The patch that this binder covers on ThiS, a thiamine biosynthesis protein from Campylobacterota, is made mostly of strands and the loops beside them. It mixes oily side chains, including methionine, isoleucine, leucine and phenylalanine, with charged groups and exposed backbone. The binder is a 93-residue miniprotein that lays its first two helices across this surface.

Target sequence: MIVIINGEVREFSENISIETVLKELSLDGKVMAAAINMEIVKQDNWASHTVKDGDKLELLDFVGGG

Starting binder: SPRKEFNWQVFDNILMLTILARQEARKAKGKKKRLLKKLVKTMLGDLFTLVGIMDKAAAGITAGADENFAIAQQIAKNTKGYKKEFQKLLKIN

Computed backbone of the complex, before any changes:
Amino acid sequence: MIVIINGEVREFSENISIETVLKELSLDGKVMAAAINMEIVKQDNWASHTVKDGDKLELLDFVGGG
Amino acid sequence: SPRKEFNWQVFDNILMLTILARQEARKAKGKKKRLLKKLVKTMLGDLFTLVGIMDKAAAGITAGADENFAIAQQIAKNTKGYKKEFQKLLKIN
């Protein structure tokens, strides 16, 4: 599965959640907001929201922002 | 609650604007890129502050709640200005 994360192409297993993506990137606990395809996904829904092939994920973290 | 709904509307607005500006900064070069990055940094500061206010409210912390809501209202006002600045920056080559 190909996902574009903060403008960079990355590969993941299919049908995984936003939460799993964050763990694989070592960003769990560091991201304050996430959007998929310009739609905000609230943190309570990260564990249940499945990422799909071709999704554009925008992650805002404290380190990256500032 | 009306405060919770207001805070979420402010969060949604500034977060979306921040994402849009960051995407445009990635595409841009020169002065446009530099100014867009500055705007993104400013908005991330307000976004970080707002997340802290919302986390305290979700935890049931009532100390400083009126002051925190006034800050959320100020961030809403700031966001209107950020939107106008973003629109101006989009017109740069």
């Amino acid at each position: 599965m190909i996902v574009i994360i903060n403008g960079e192409v990355r590969e993941f297993s299919e049908n995984i959640s936003i939460e799993t993506v964050l763990k694989e990137l070592s960003l769990d606990g560091k991201v304050m907001a996430a959007a998929i395809n310009m739609e905000i996904v609230k943190q309570d829904n990260w564990a249940s929201h499945t990422v799909k092939d071709g999704d554009k994920l925008e992650l805002l973290d404290f380190v990256g922002g500032g | 609650s009306p405060r919770k709904e207001f805070n979420w509307q402010v969060f949604d607005n500034i977060l979306m604007l921040t994402i849009l500006a960051r995407q445009e900064a990635r595409k841009a070069k020169g002065k446009k890129k530099r100014l867009l990055k500055k705007l993104v940094k400013t908005m991330l500061g307000d976004l970080f502050t707002l997340v802290g206010i919302m986390d305290k409210a979700a935890a049931g912390i009532t100390a400083g709640a009126d002051e925190n809501f006034a800050i959320a209202q100020q961030i809403a006002k700031n966001t209107k200005g950020y939107k106008k600045e973003f629109q101006k920056l989009l017109k740069i080559n």

All the structures here, and every shift in binding, come from computation and have not been checked by measurement. Each round makes a swap or two in the current lead, the best design so far, and is judged against it. Target residues are always labelled as such, and all others belong to the binder.

Round 1 pairs L15Y with Q23R in the first helix. L15 nestles among target A33, I40 and L60, while Q23 hydrogen-bonds to target E58. Predicted affinity is much lower, and both swaps are dropped. The variant cannot be placed on the target reliably, so there are no new contacts to read. Tyrosine may be too bulky for the site, but either swap could be responsible.

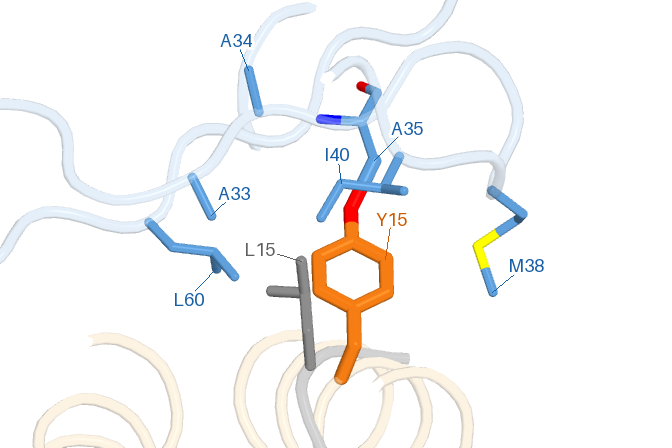
L15Y near target A33, I40 and L60, with the old side chain in gray, the new one in orange and target residues in blue. Here and below, any dashes link polar atoms that lie close in one sampled model; some don't hold up in repeat predictions, and the text doesn't count them.

Round 2 tries L44K in the second helix, where the leucine rests against target L60. The modelled interaction gets much stronger, and this variant becomes the current lead. K44 lies along target M32, forms a salt bridge with target D61 and hydrogen-bonds to the backbone of target V63. Lysine probably suits the spot because its carbon chain still offers an oily contact, while its charged tip reaches polar partners that leucine cannot use.

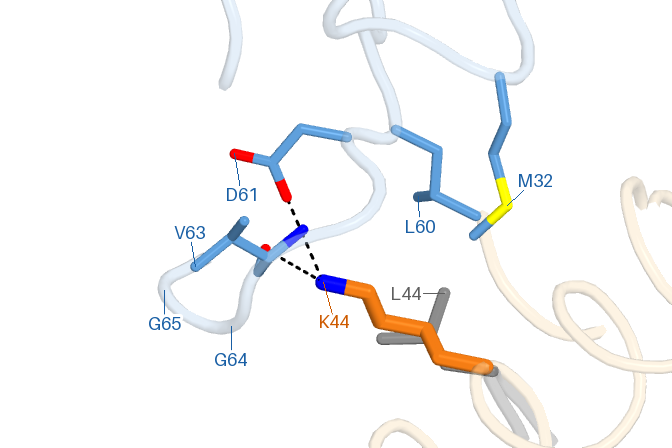
L44K with target M32, L60, D61 and V63.

In round 3, W8D replaces a first-helix tryptophan that leans on target K42. The result is expected to be a stronger binder, so D8 is carried forward. The aspartate only grazes that lysine, and direct contact does little to explain the gain. A negative charge in the neighborhood of a positive one may be enough to help.

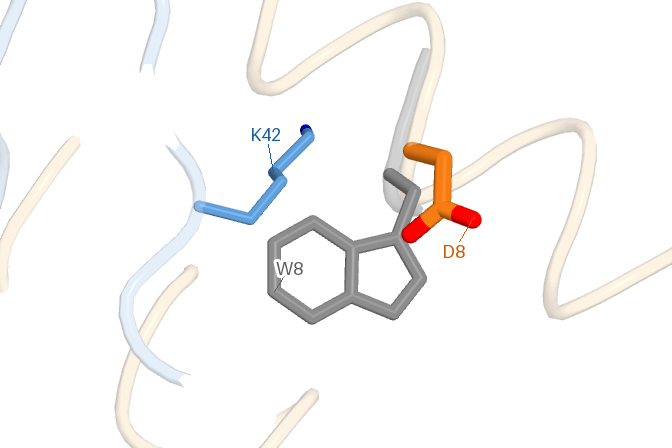
W8D beside target K42.

Round 4 makes V51F in the second helix, where the valine only just reaches target M32. Predicted affinity is higher, and F51 joins K44 and D8 in the current lead. The ring settles against target M32 and F62, probably covering oily surface that valine was too short to bury. Elsewhere, F11 now meets target M32 and A33, and L47 meets target L60, while T18 leaves target L60 and K44 leaves target M32.

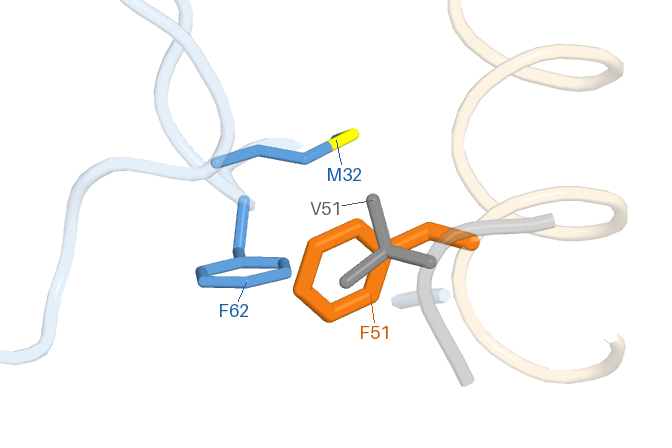
V51F with target M32 and F62.

One helical turn away, F48 also lies against target M32 and F62, and round 5 trims it with F48A. The modelled interaction is about as strong as before, so the current lead keeps F48. Alanine makes only glancing contact with the pair, and F11 slips off target M32. The large ring seems dispensable, perhaps because F51 covers the same residues.

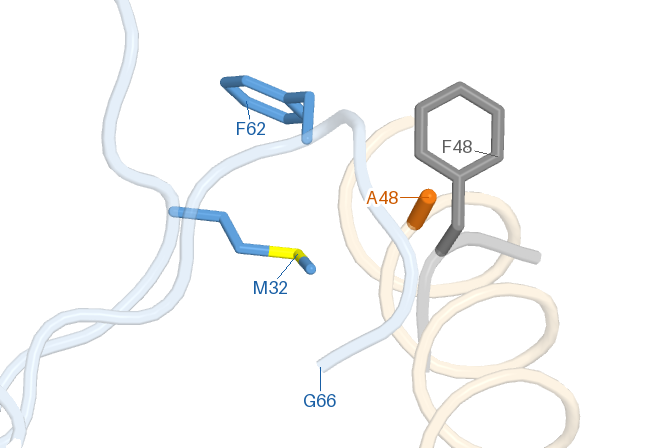
F48A with target M32, F62 and G66.

Round 6 brings L20E to the first helix, replacing a leucine that touches target M38. Predicted affinity is essentially unchanged, and the swap is not kept. Glutamate hardly reaches the methionine, which suggests that the leucine's contact contributes little.

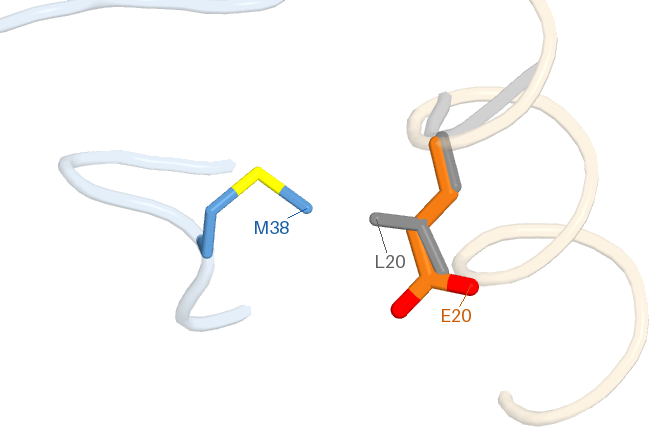
L20E next to target M38.

Round 7 tests R26H, further along the same helix. The arginine lies across target N6 and G7, hydrogen-bonds to the backbone of that asparagine and forms a salt bridge with target E58. This variant is expected to be a weaker binder, so R26 stays. Histidine holds no lasting contact with the target. Being shorter and mostly uncharged, it probably can neither reach the loop nor pair well with the glutamate.

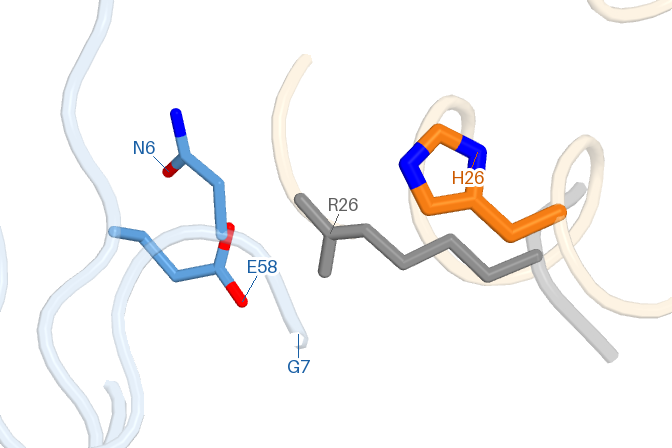
R26H with target N6, G7 and E58.

In round 8, F11I changes the first-helix ring that sits against target M32 and A33. The modelled interaction gets weaker, and the swap is discarded. I11 has no stable hold on the target. T18 and Q23 pick up contacts, but L47 loses target L60, F48 loses target M32 and F51 loses target F62. The phenylalanine may therefore help seat the second helix as well as touching the target itself.

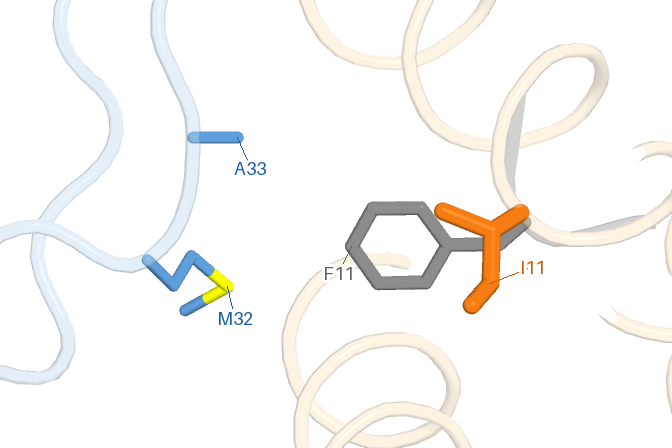
F11I with target M32 and A33.

Round 9 makes M16L, at a first-helix position in contact with target M38 and I40. Predicted affinity holds about level, and the current lead is unchanged. Leucine touches the same residues, so either oily side chain appears able to do the job.

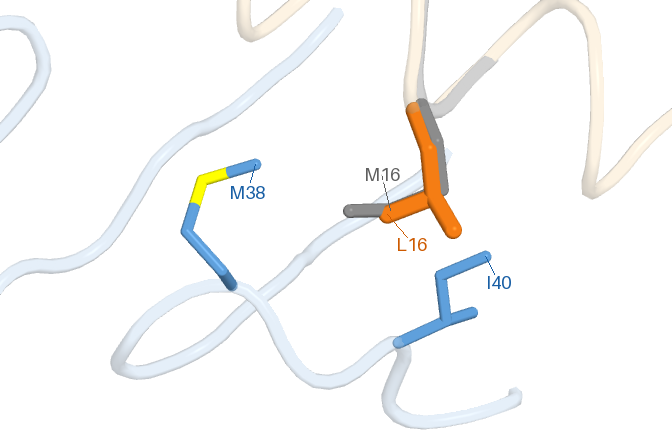
M16L with target M38 and I40.

Round 10 turns to D12I, also in the first helix. In the current lead, D12 rests on target I40 and forms a salt bridge with target K42. The variant is expected to be a much weaker binder and is set aside. I12 keeps the contact with target I40 but cannot make the salt bridge. An oilier side chain apparently does not compensate for the lost charge pair.

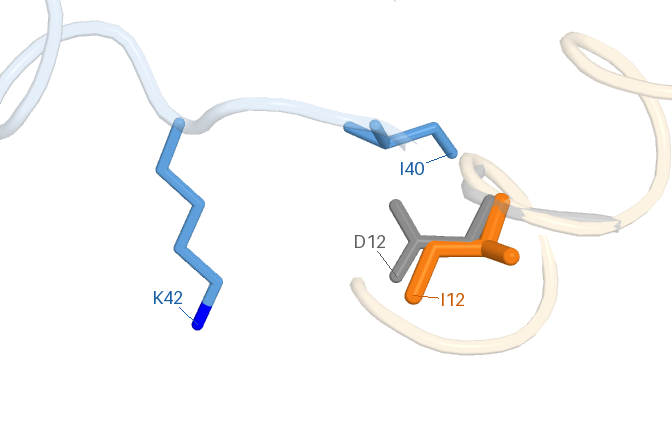
D12I with target I40 and K42.

With D12S, round 11 puts a small polar residue in place of the same aspartate, the partner of target I40 and K42. Predicted affinity is lower, so D12 remains. Serine merely brushes target I40. D8 now forms a salt bridge with target K42, which may soften the loss compared with isoleucine, although the binder's K4 also brings a like charge close to that lysine.

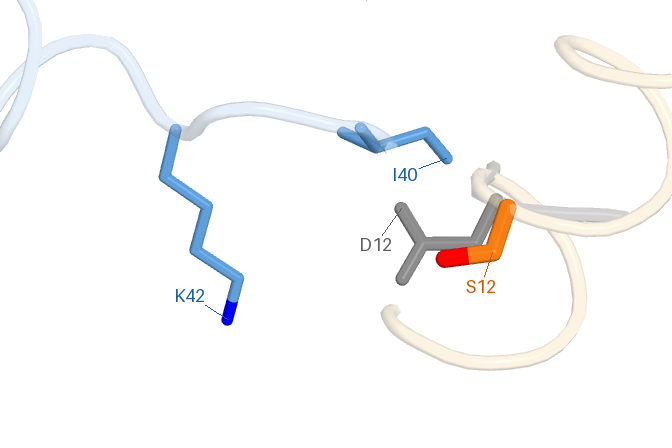
D12S with target I40 and K42.

Round 12 reverses the charge facing target I40 and K42 with D12R. The modelled interaction gets much weaker, and the swap is rejected. Arginine still touches target I40, but the salt bridge is gone and its positive charge probably repels target K42. Oily, neutral polar and basic replacements all fall short here, which points to the negative charge as the useful feature.

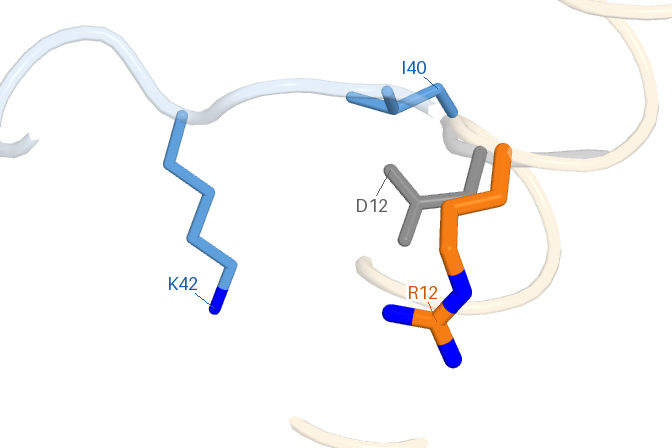
D12R with target I40 and K42.

Round 13 combines L89I in the third helix with N93Q at the end of the chain. Neither original residue has a consistent contact with the target. Predicted affinity stays about the same, and neither swap is retained. The replacements do not engage the target either. L47 loses target L60 and F48 loses target M32, at no evident cost.

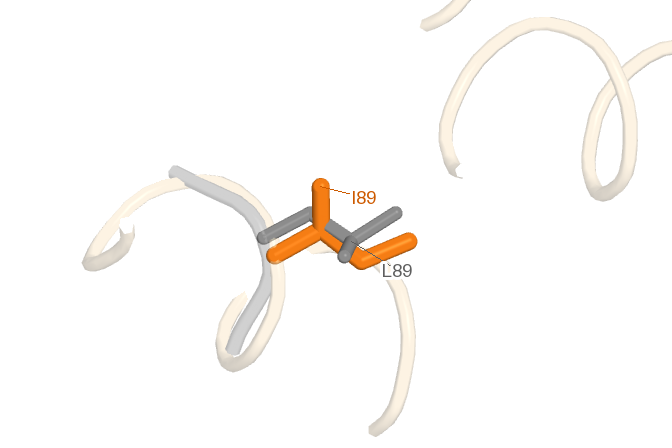
L89I, with no target residue near enough to draw.

In round 14, F51Y adds a hydroxyl to the ring that covers target M32 and F62. The variant is expected to bind about as well as the current lead, which keeps F51. Tyrosine meets the same residues, suggesting that the ring does the work and the hydroxyl is simply tolerated.

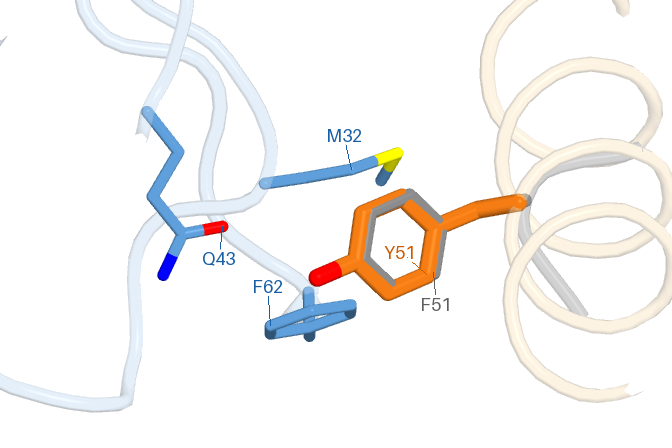
F51Y with target M32, Q43 and F62.

Round 15 tries R34K, at a second-helix position with no regular partner on the target. The modelled interaction is neither clearly stronger nor weaker, so R34 stays. Lysine finds no partner either, and a swap that preserves charge outside the interface presumably has little to alter.

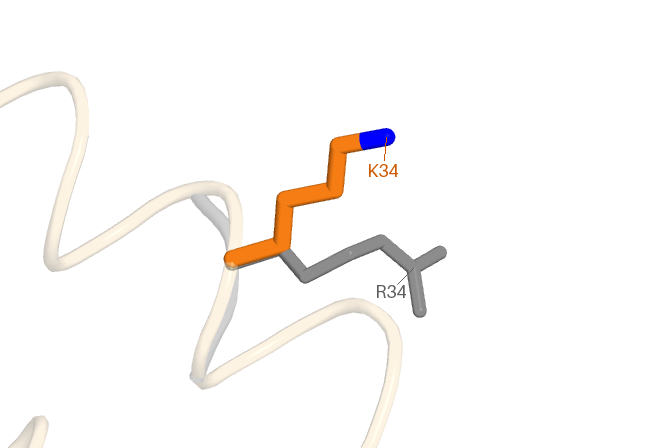
R34K, with no target residue near enough to draw.

Round 16 makes L15K, changing the leucine that sits among target A33, I40 and L60. Predicted affinity is far lower, and the current lead stands. As in round 1, no dependable bound arrangement emerges. A likely cause is the cost of burying a long, charged side chain among oily neighbors that cannot balance its charge.

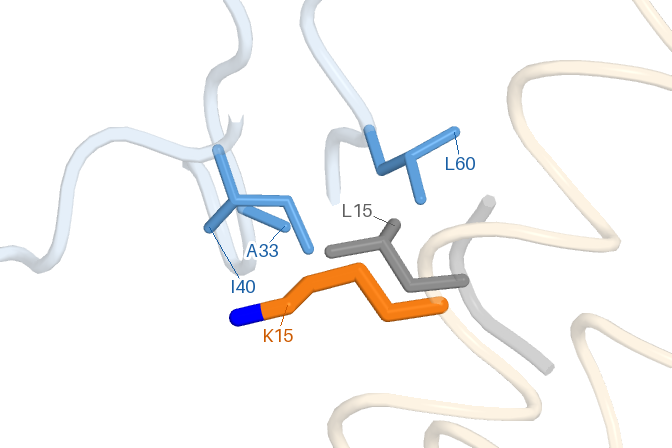
L15K with target A33, I40 and L60.

Round 17 offers F51H, another replacement for the phenylalanine against target M32 and F62. There is no appreciable change in predicted affinity, and the swap is left behind. Histidine maintains both contacts. Phenylalanine, tyrosine and histidine fare alike despite their different polarity, so their advantage over valine is probably the reach and flat face of a ring.

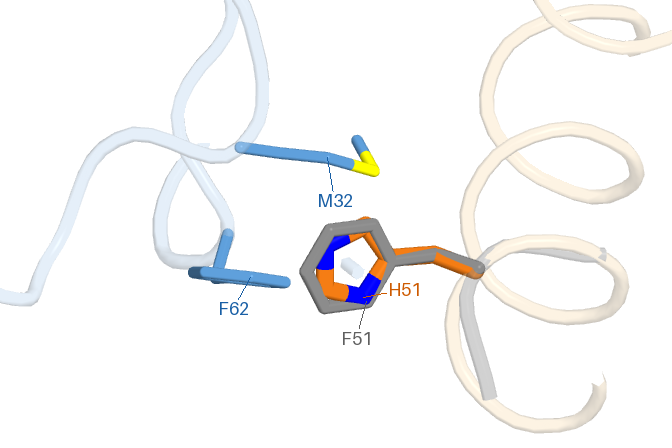
F51H with target M32 and F62.

Round 18 pairs L15T with F48A. The leucine contacts target A33, I40 and L60, and the phenylalanine contacts target M32 and F62. The modelled interaction gets stronger, and both swaps enter the current lead. T15 keeps target A33 and I40, while A48 touches target F62. T18 regains target L60, and K44 adds a hydrogen bond to the backbone of target D61, though F11 loses target M32.

F48A alone made little difference in round 5, so the gain seems to need L15T, either by itself or in combination with the alanine. Threonine is compact and uncharged, and it may let the helices settle more favorably than the larger residues tried at position 15.

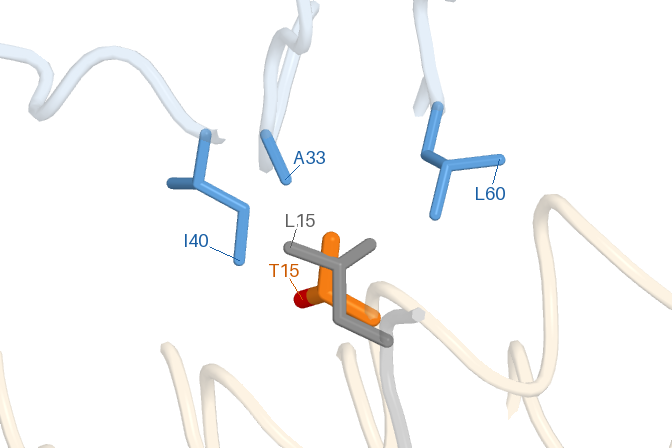
L15T with target A33, I40 and L60.

Round 19 makes L47Y in the second helix, where the leucine touches target M32 and L60. The variant is expected to be a weaker binder, so L47 is retained. Tyrosine reaches the same pair, and F11, T15 and A48 gain contacts, but Q23 loses its hydrogen bond to target E58 and A48 parts from target F62. The larger ring may shift the binder enough to disturb these interactions, though the contacts alone do not settle the cause.

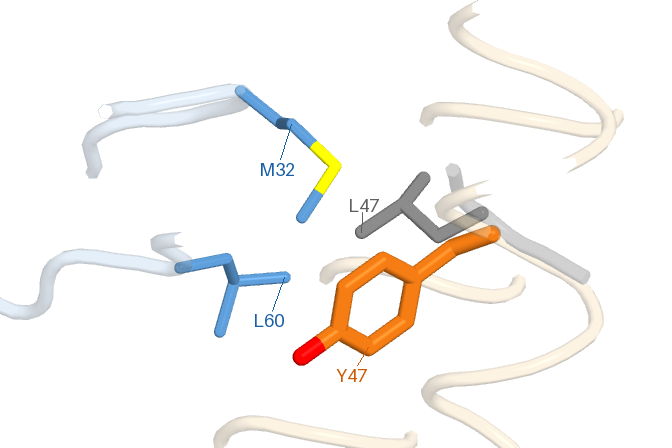
L47Y with target M32 and L60.

The best design overall is the one from round 18. It carries W8D, L15T, L44K, F48A and V51F, and its predicted affinity is much higher than that of the starting binder, with a confidently modelled interface.

Final binder: SPRKEFNDQVFDNITMLTILARQEARKAKGKKKRLLKKLVKTMKGDLATLFGIMDKAAAGITAGADENFAIAQQIAKNTKGYKKEFQKLLKIN

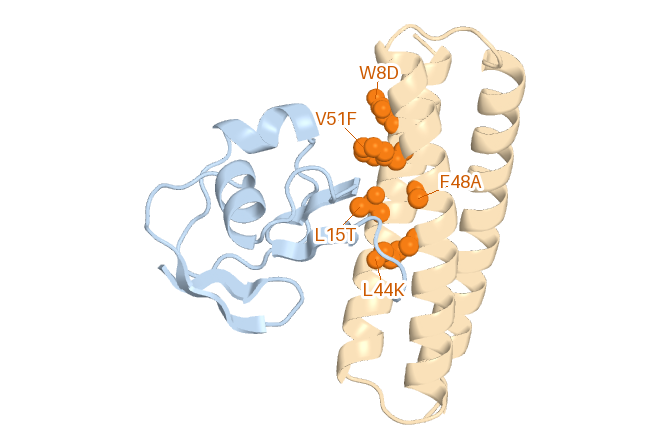
The whole final complex, with the target in pale blue, the binder in pale orange and side chains that differ from the start as orange spheres.

On this face of ThiS, the predictions favor well-fitted oily contacts flanked by matched charges. Around target M32, A33, L60 and F62, that means an aromatic ring at binder position 51, phenylalanine over isoleucine at 11 and leucine over tyrosine at 47. Position 15 does best with compact threonine, tested alongside alanine at 48. Methionine or leucine at 16 covers target M38 and I40. T18 and I19 also lie against target L60, though neither was varied.

Among the charged positions, the predictions favor lysine at 44 for target D61, aspartate at 12 for target K42, and arginine at 26 for target E58 and the nearby loop. Aspartate is also preferred to tryptophan at 8. R22 and Q23 add polar contacts to target E58 in the model, but their separate contributions are untested.

The changes to avoid, by the same predictions, are removing or reversing the negative charge at 12, shortening R26 to histidine, and putting lysine, or possibly tyrosine, at 15. Extra bulk appears to help only where there is surface left to reach, as at 51. The swaps tried at 20, and outside the interface at 34, 89 and 93, leave predicted affinity about where it was.